# Swapping residues in a nanobody against an anti-sigma factor antagonist

The target is an anti-sigma factor antagonist from Variovorax. The binder, a 116-residue nanobody, starts out against a helical stretch of it and the loop that follows.

Target: MEISSQTEGTHVLVINLREDNLDASNVAEFKETVLALIQPYAHVVLDLTGVKFIDSSGLGAMILCLRQLNARQGDIRLCNLSVTVLALFELMRMNRVFNIHSSREAAVASFG

Starting nanobody: EVQLQASGGGLVQAGGSLRLSCAASRSEGIQFIIGWYRQAPGKQRELVASINKEGGRIYPDSVKGRFAISRDNAENTVYLQMNSLKPEDTAVYYCNTFDEKYTAFWGQGTQVTVSS

Backbone model:
Amino acid sequence: MEISSQTEGTHVLVINLREDNLDASNVAEFKETVLALIQPYAHVVLDLTGVKFIDSSGLGAMILCLRQLNARQGDIRLCNLSVTVLALFELMRMNRVFNIHSSREAAVASFG
Amino acid sequence: EVQLQASGGGLVQAGGSLRLSCAASRSEGIQFIIGWYRQAPGKQRELVASINKEGGRIYPDSVKGRFAISRDNAENTVYLQMNSLKPEDTAVYYCNTFDEKYTAFWGQGTQVTVSS
């Protein structure tokens, strides 16, 4: 699984998932990697460029990360969802759970 | 609850090595994700190594090839071997772990100072 990350400014961690999918085949590695990365941060952007599929396991892992950040008054915000993934999120009402932005820049700016 | 004890810091010359230890009060404390983090004065805390339940390891590029994390289940301890140390590695080093509910627990820090 390929995950990269970088800090934007001094406060926002941007995580790039460089996989076609987030599902049962890779969700354990995703959780373990992302939980370790986000510990020093309250404000995280998950960039989903190139991700074509997310199943219930993947959604659960994203919700776990959200809960971890919310527990310390932070948030994980999403950007660059494909048309297919965005449609799934809207159907499952995940747009009520996550803050979703059309670009990385917009997601980062949303934290001020 | 899990308690973590970090140790092994000290003063070392550039190019030198140190081994940090993170001992857990219970065996459960090292069975999940264990991470080493560092914070230099005026800087944000950053990840330097982690090891997952299956033994998979993560290193940022700044330390990859120089630092190695390992776990000793018999001693209930996680180690960070730091080689080829640079002045930029000077920081307080912290370890953490998670419980089964993914609650993070942190050890107290240990100071590492690398002189040129």
């Amino acid at each position: 699984m390929e995950i990269s990350s970088q800090t934007e400014g001094t406060h926002v961690l941007v995580i790039n998932l460089r996989e076609d999918n987030l599902d049962a085949s890779n969700v354990a590695e995703f959780k373990e990697t992302v939980l370790a990365l986000i510990q020093p941060y309250a404000h995280v952007v998950l960039d989903l460029t190139g991700v074509k599929f997310i199943d219930s396991s993947g959604l659960g892992a994203m919700i776990l990360c959200l809960r971890q950040l919310n527990a310390r008054q932070g948030d994980i915000r999403l950007c660059n969802l494909s048309v297919t993934v965005l449609a799934l999120f809207e159907l499952m009402r995940m747009n009520r759970v996550f803050n979703i932005h059309s670009s990385r820049e917009a997601a980062v700016a949303s934290f001020g | 609850e899990v308690q973590l004890q970090a140790s092994g810091g000290g003063l070392v010359q550039a190019g030198g090595s140190l081994r940090l230890s993170c001992a857990a009060s219970r065996s459960e404390g090292i069975q999940f994700i264990i991470g080493w983090y560092r914070q230099a004065p005026g800087k944000q805390r950053e990840l330097v190594a982690s090891i997952n339940k299956e033994g998979g390891r993560i290193y940022p590029d700044s330390v990859k090839g120089r630092f190695a994390i390992s776990r000793d289940n018999a001693e209930n301890t996680v180690y960070l071997q730091m080689n080829s140390l640079k002045p930029e590695d000077t920081a307080v080093y912290y370890c953490n772990t998670f419980d089964e509910k993914y609650t993070a627990f942190w050890g107290q820090g240990t100071q590492v100072t690398v002189s040129s």

All structures and outcomes here are computer predictions, untested by experiment. Numbering runs sequentially along each chain and follows no antibody scheme.

The site runs from target E32 to Y41, with L64 and Q68 nearby. The nanobody meets it with its CDR loops and with framework residues Y37, Q44, L47 and W106. Each candidate makes swaps in the nanobody and is compared with the baseline, the best design so far.

## N52S, N96D, F98Y and Y102F

Problem: In CDR2, N52 hydrogen-bonds to target E32. In CDR3, N96 grazes target Q39, F98 rests on target L35 and Q39, and Y102 lies against target L35 and L64, its backbone bonding to Q68. Should I expect these swaps to leave predicted binding intact, or change it?

Solution: Change it, for the worse. The candidate has no reliable pose, and the four swaps cannot be judged separately.

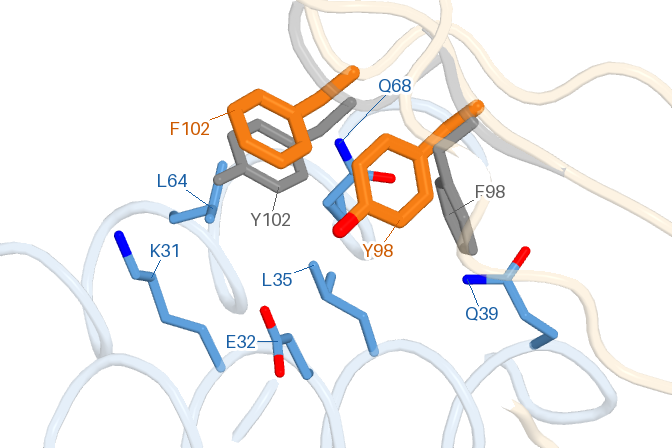
Y102F and F98Y, overlaid on the earlier pose near target L35, Q39 and L64, with old side chains gray, new ones orange and target residues blue. Throughout, dashed lines are the polar contacts of just the one model drawn; the text goes by what most predictions agree on, which may be fewer bonds.

## T103G

Problem: T103 in CDR3 has no lasting target contact. What is the predicted effect of T103G on binding?

Solution: Negative. The pose becomes uncertain, which contacts do not explain. Glycine may loosen the loop that holds neighboring Y102.

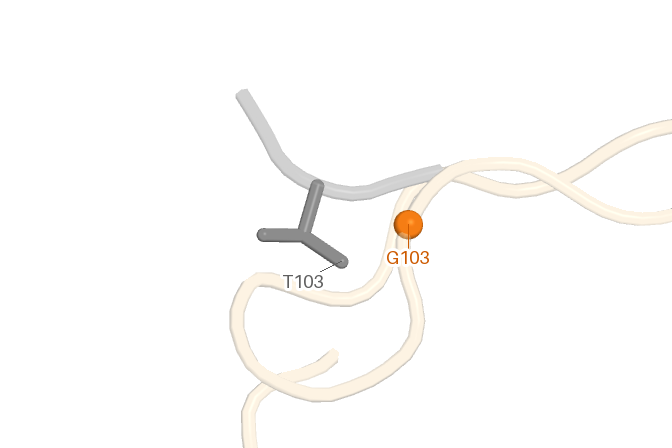
T103G, with no target residue close enough to draw.

## I58T and N96Y

Problem: I58 in CDR2 rests on target T33, and N96 skims target Q39. Is the predicted effect of this pair on affinity positive, negative or null?

Solution: Strongly negative, with no dependable pose. Threonine offers less nonpolar surface, and tyrosine may crowd position 96. Either could matter.

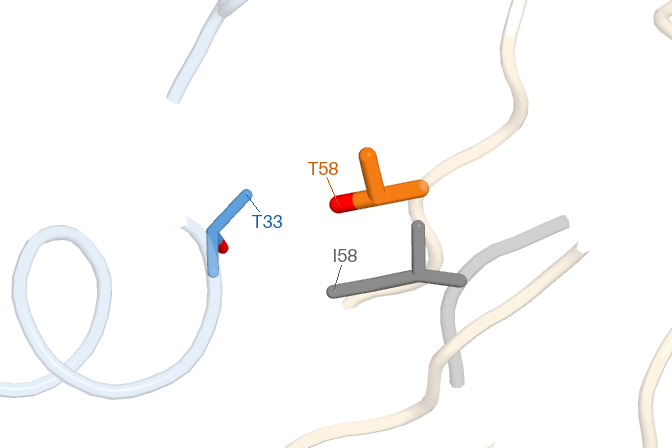
I58T beside target T33.

## F98Y and K101T

Problem: F98 lies against target L35 and Q39, while K101 in CDR3 just reaches target Q68. Should I expect these swaps to preserve predicted binding, or change it?

Solution: Change it, for the worse. No convincing pose emerges. An added hydroxyl may sit poorly near the nonpolar target L35, though K101T could also be responsible.

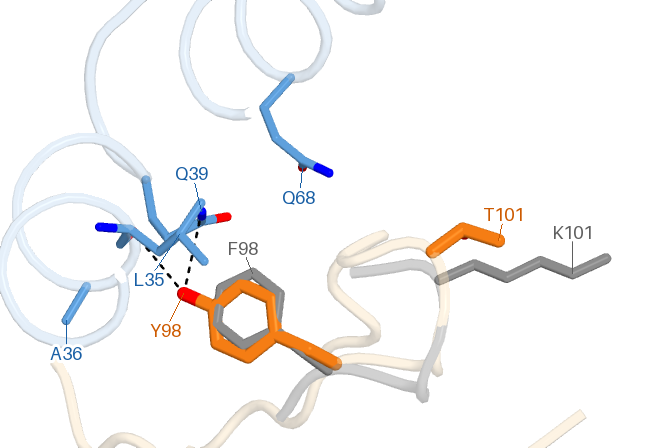
F98Y and K101T near target L35, Q39 and Q68.

## S50W and Y102D

Problem: S50 in CDR2 brushes target A36, and the Y102 ring covers target L35 and L64. What is the pair's predicted effect on binding?

Solution: Negative, and greatly so. The pose is unresolved. Aspartate is a poor partner for two leucines, and tryptophan may be too large for serine's space.

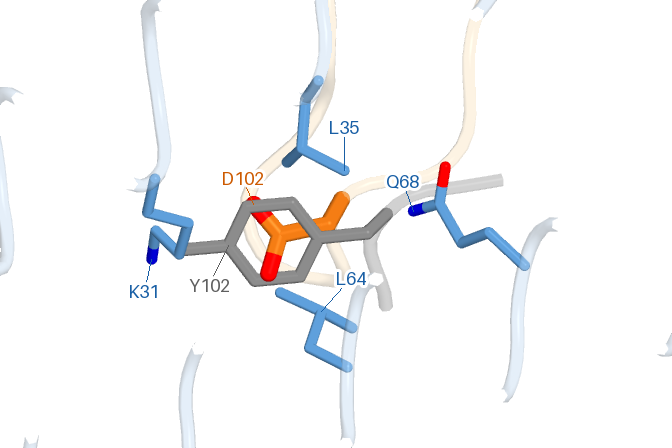
Y102D near target K31, L35, L64 and Q68.

## N52Y, K53L, N96S and F98S

Problem: N52 bonds to target E32, which K53 in CDR2 only grazes. N96 skims target Q39, and F98 rests on target L35 and Q39. Is the expected effect on affinity positive, negative or null?

Solution: Strongly negative, without a trustworthy pose. Losing both the amide at 52 and the ring at 98 plausibly weakens two parts of the interface at once.

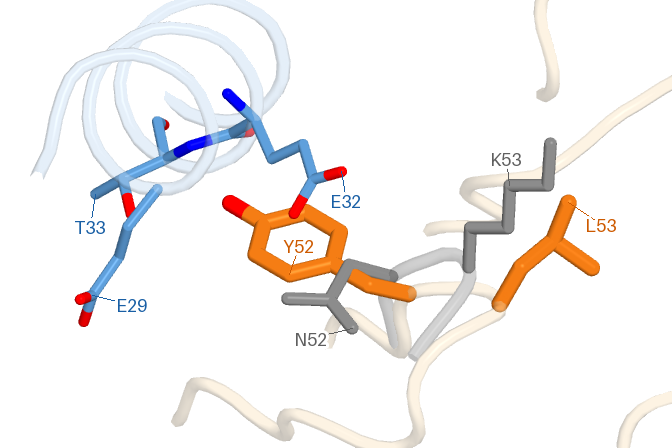
N52Y and K53L, overlaid on the earlier pose near target E29, E32 and T33.

## I33Y and A104L

Problem: I33 in CDR1 leans on target E32, and A104 in CDR3 lightly touches target Q39. Should I expect predicted binding to hold, or change?

Solution: Change, much for the worse. The candidate has no settled pose. Both side chains grow, so crowding is a possible cause.

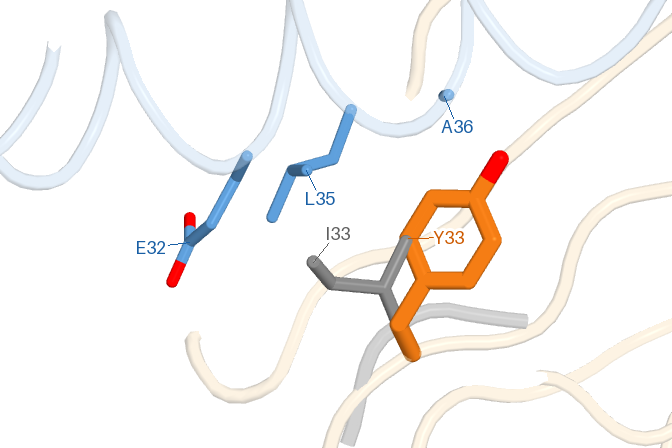
I33Y, overlaid on the earlier pose near target E32, L35 and A36.

## S50D and I58T

Problem: S50 grazes target A36, and I58 sits against target T33. What is the predicted effect of swapping both?

Solution: Negative, by a wide margin, and the pose is uncertain. Aspartate may bring an unwelcome charge near the acidic target E32, while threonine trims a nonpolar contact.

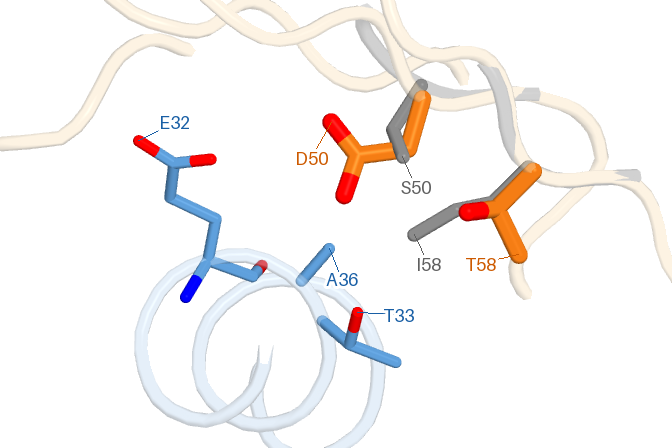
I58T and S50D, overlaid on the earlier pose near target E32, T33 and A36.

## N52H and N96F

Problem: N52 hydrogen-bonds to target E32, and N96 is just within reach of target Q39. Is the predicted effect on affinity positive, negative or null?

Solution: Strongly negative. No reliable pose appears. Both amides become rings, which may need more room than these positions offer.

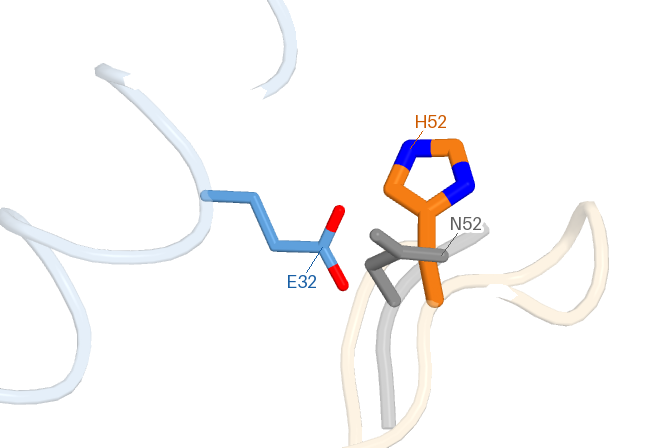
N52H beside target E32.

## N52T and K53S

Problem: N52 touches and hydrogen-bonds to target E32, while K53 hardly reaches it. Should I expect these swaps to leave predicted binding intact, or change it?

Solution: Change it, much for the better. T52 rests on target E32 without the old bond, but S53 bonds to it through both backbone and side chain. Paired donors suit a carboxylate, which probably explains the gain, although neither swap is tested alone.

Elsewhere, Y102 gains contact and a hydrogen bond with target K31, and L47 leaves target A36. Both swaps enter the baseline.

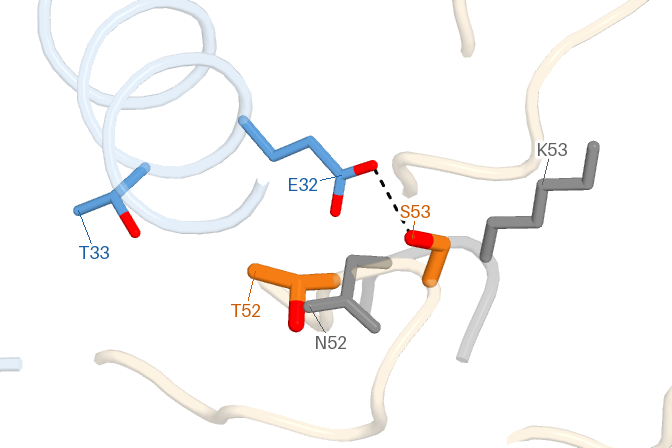
N52T and K53S near target E32 and T33.

## I33H and S53E

Problem: I33 rests on target E32, and S53 bonds to it through backbone and hydroxyl. What is the pair's predicted effect on binding?

Solution: Negative, sharply, with no dependable pose. Glutamate removes the hydroxyl and probably repels target E32. Histidine's share is unknown.

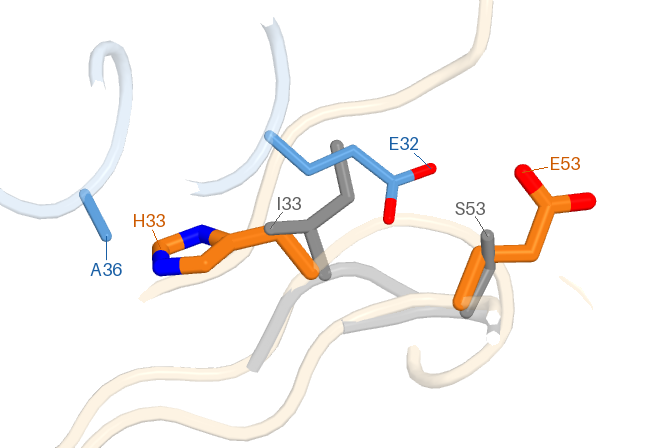
S53E and I33H, overlaid on the earlier pose near target E32 and A36.

## N96H

Problem: N96 makes only glancing contact with target Q39. Is the predicted effect of N96H on affinity positive, negative or null?

Solution: Negative. Yet H96 settles against target Q39, R45 reaches target P40, and L47 returns to target A36. The contacts do not explain the loss, and show that touching more need not help.

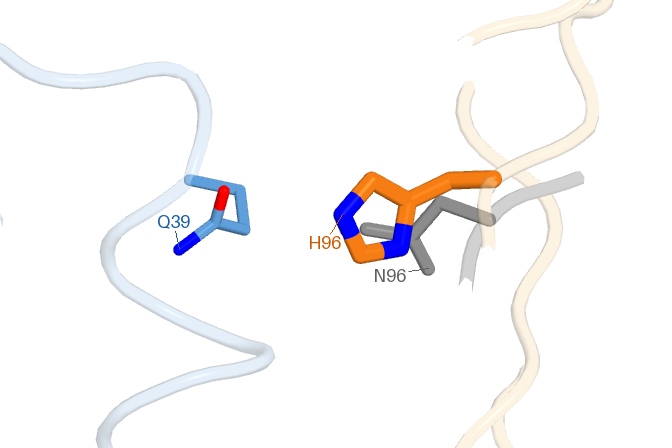
N96H beside target Q39.

## N96Y

Problem: The baseline still has N96 at the edge of target Q39. Should I expect N96Y alone to preserve predicted binding, or change it?

Solution: Change it, much for the worse, and the pose becomes unreliable. A large ring probably does not fit here. This swap could have been enough to spoil its earlier pairing with I58T.

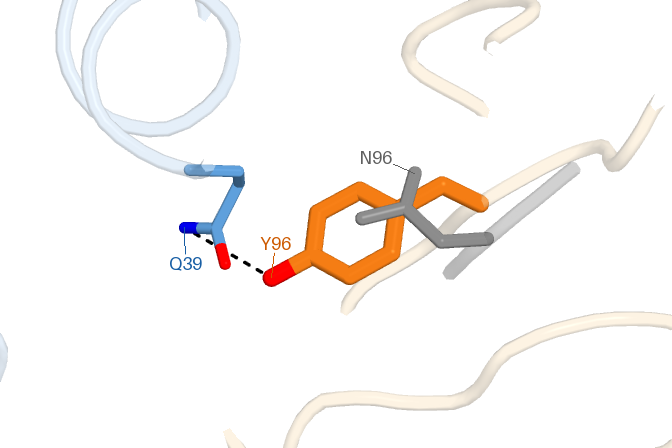
N96Y beside target Q39.

## T52L, S53P, Y102R and T103P

Problem: T52 touches target E32, and S53 bonds to it. Y102 contacts target K31, L35, L64 and Q68, while T103 has no steady partner. What is the predicted effect on binding?

Solution: Negative. The pose shifts. L52 still meets target E32, but P53, lacking both hydroxyl and backbone NH, lets go. R102 only grazes target Q68, and P103 skims target Q39, Q68 and R72. New contacts from R45, L47 and F98 to target P40 and A36 apparently do not make up for these losses.

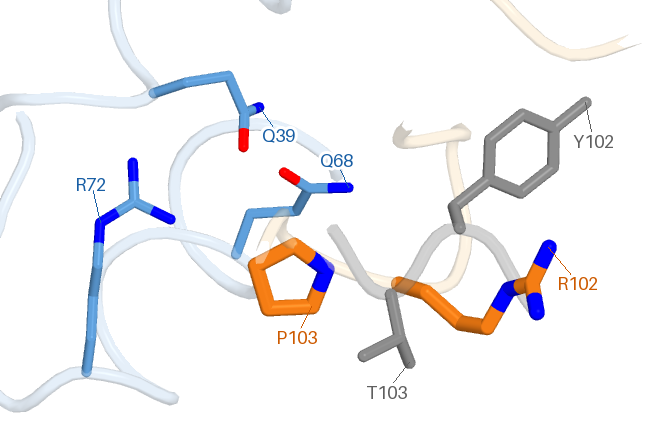
Y102R and T103P near target Q39, Q68 and R72, with the old binder overlaid on the new pose.

## I58Y

Problem: I58 contacts only target T33. Is the predicted effect of I58Y on affinity positive, negative or null?

Solution: Positive. Y58 lies across target T33 and L37 and hydrogen-bonds to S5 on a target strand, while L47 regains target A36. The longer side chain likely helps by covering more of the helix and placing its hydroxyl by a polar partner. Y58 joins the baseline.

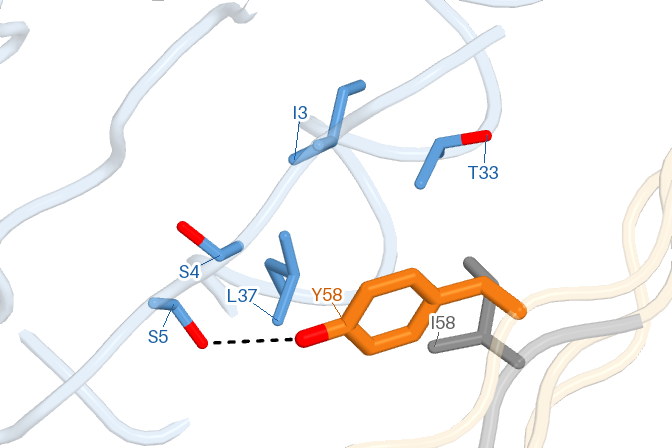
I58Y near target S5, T33 and L37.

## G29L, I33P, I34V and G56S

Problem: In CDR1, G29 and I34 have no steady target contact, and I33 leans on target E32. G56 in CDR2 brushes target E29. Should I expect predicted binding to hold, or change?

Solution: Change, for the better. S56 now rests on target E29, P33 keeps the contact with target E32, and L29 and V34 still have no steady partner. The added contact or stiffer loops may help, but no swap can take sole credit. All four join the baseline.

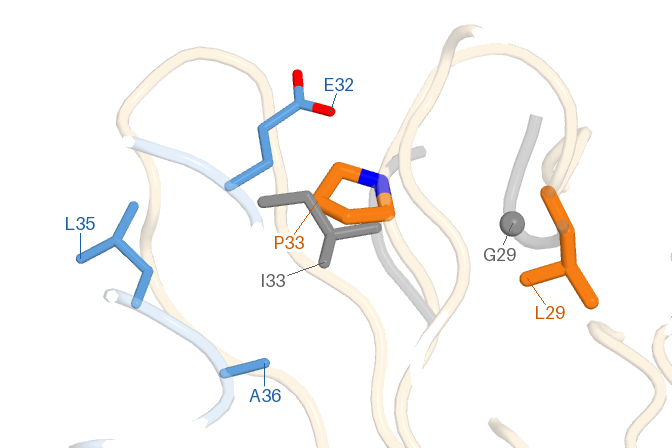
I33P and G29L, shown with target E32, L35 and A36.

## E100S

Problem: E100 in CDR3 has no lasting target contact. What is the predicted effect of E100S on binding?

Solution: Neutral. S100 finds no partner either, so the charge here seems to matter little. The baseline keeps E100.

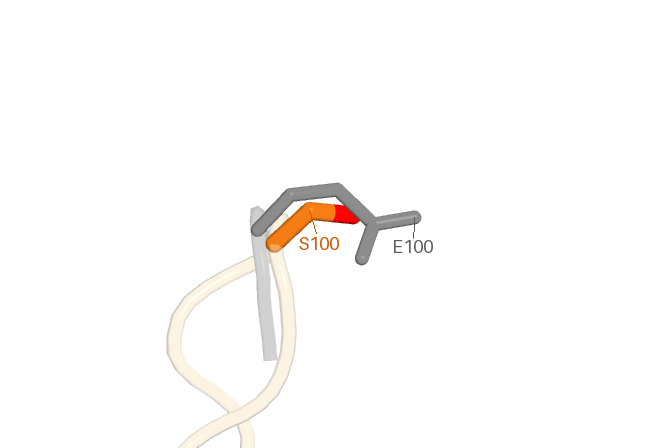
E100S, with no target residue close enough to draw.

## T52S, S56G, F98L and Y102F

Problem: T52 rests on target E32, S56 on target E29, and F98 on target L35 and Q39. Y102 bonds to target K31 and Q68 and lies against target K31, L35 and L64. Is the expected effect on affinity positive, negative or null?

Solution: Strongly negative. S52 keeps target E32 and gains a bond to target E29, but G56 all but leaves E29, and L98 loses target Q39. F102 retains the ring and backbone contacts but cannot hydrogen-bond to target K31. Several small losses probably add up.

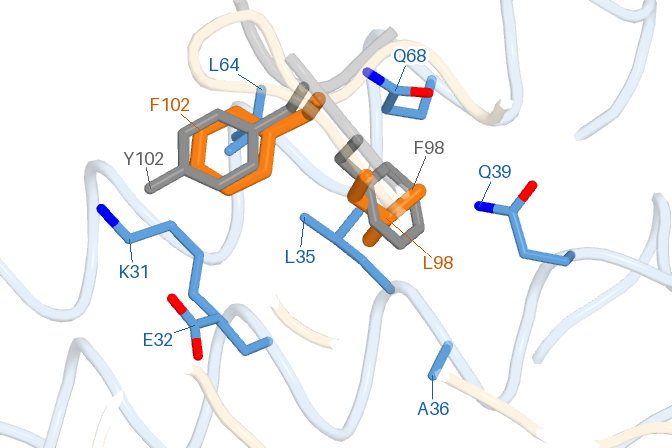
Y102F and F98L near target K31, L35, Q39 and L64.

## Q31G and G55D

Problem: Neither Q31 in CDR1 nor G55 in CDR2 steadily touches the target. Should I expect these swaps to leave predicted binding intact, or change it?

Solution: Leave it about intact. Both positions stay out of steady contact, and a new bond from S56 to target E29 brings no clear benefit. The baseline is unchanged.

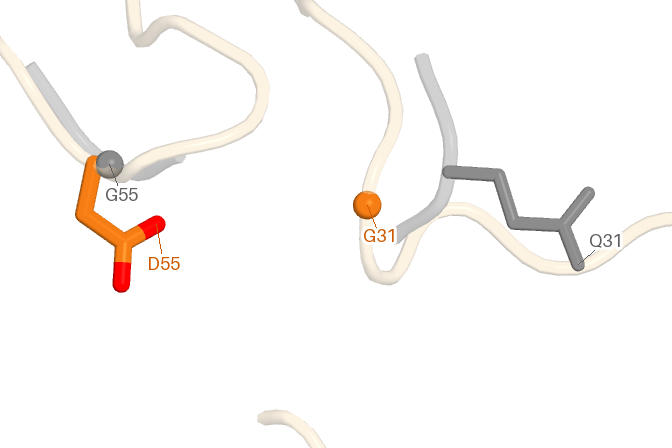
Q31G and G55D, with no target residue close enough to draw.

## The final design

The best design carries G29L, I33P, I34V, N52T, K53S, G56S and I58Y. It is predicted to bind far better than the start, and its interface is modelled with confidence.

Final nanobody: EVQLQASGGGLVQAGGSLRLSCAASRSELIQFPVGWYRQAPGKQRELVASITSEGSRYYPDSVKGRFAISRDNAENTVYLQMNSLKPEDTAVYYCNTFDEKYTAFWGQGTQVTVSS

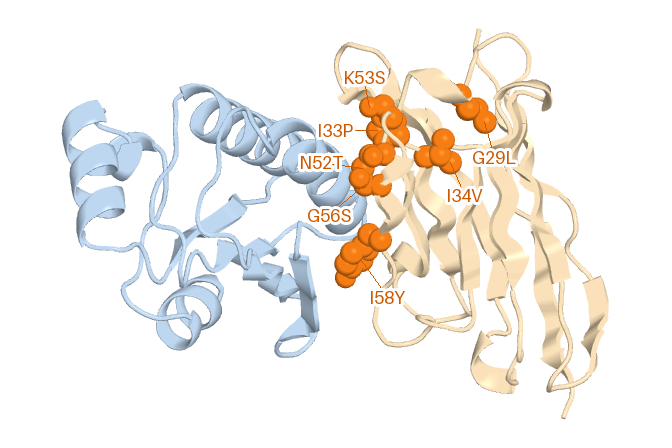
The final complex, with the target pale blue, the binder pale orange and side chains that differ from the start as orange spheres.

## What the predictions favor against this target

Around the acidic target E29 and E32, the predictions favor compact, uncharged side chains: nanobody P33, T52, S56 and a serine at 53 that bonds through both hydroxyl and backbone. These arrive in groups, so their individual worth is uncertain.

Along the rest of the helix, they favor aromatic rings. Nanobody Y58, the one gain traced to a single swap, spans target T33 and L37 and reaches S5. F98 covers target L35 and Q39, while Y102 covers target L35 and L64 and bonds to K31 and Q68. Every candidate replacing F98 or Y102 fares worse, though always with other swaps present.

The framework, never swapped at these positions, supplies the remainder. Y37 and Q44 bond to the backbone of target A36 and P40, L47 rests on target A36 and L37, and W106 meets target Q39.

The predictions argue most directly against histidine or tyrosine at nanobody position 96 and glycine at 103. With less certainty, they disfavor acids at 50, 53 and 102, and bulky rings at 33, 50 and 52. Positions 31, 55 and 100 tolerate the swaps tried, with no predicted gain.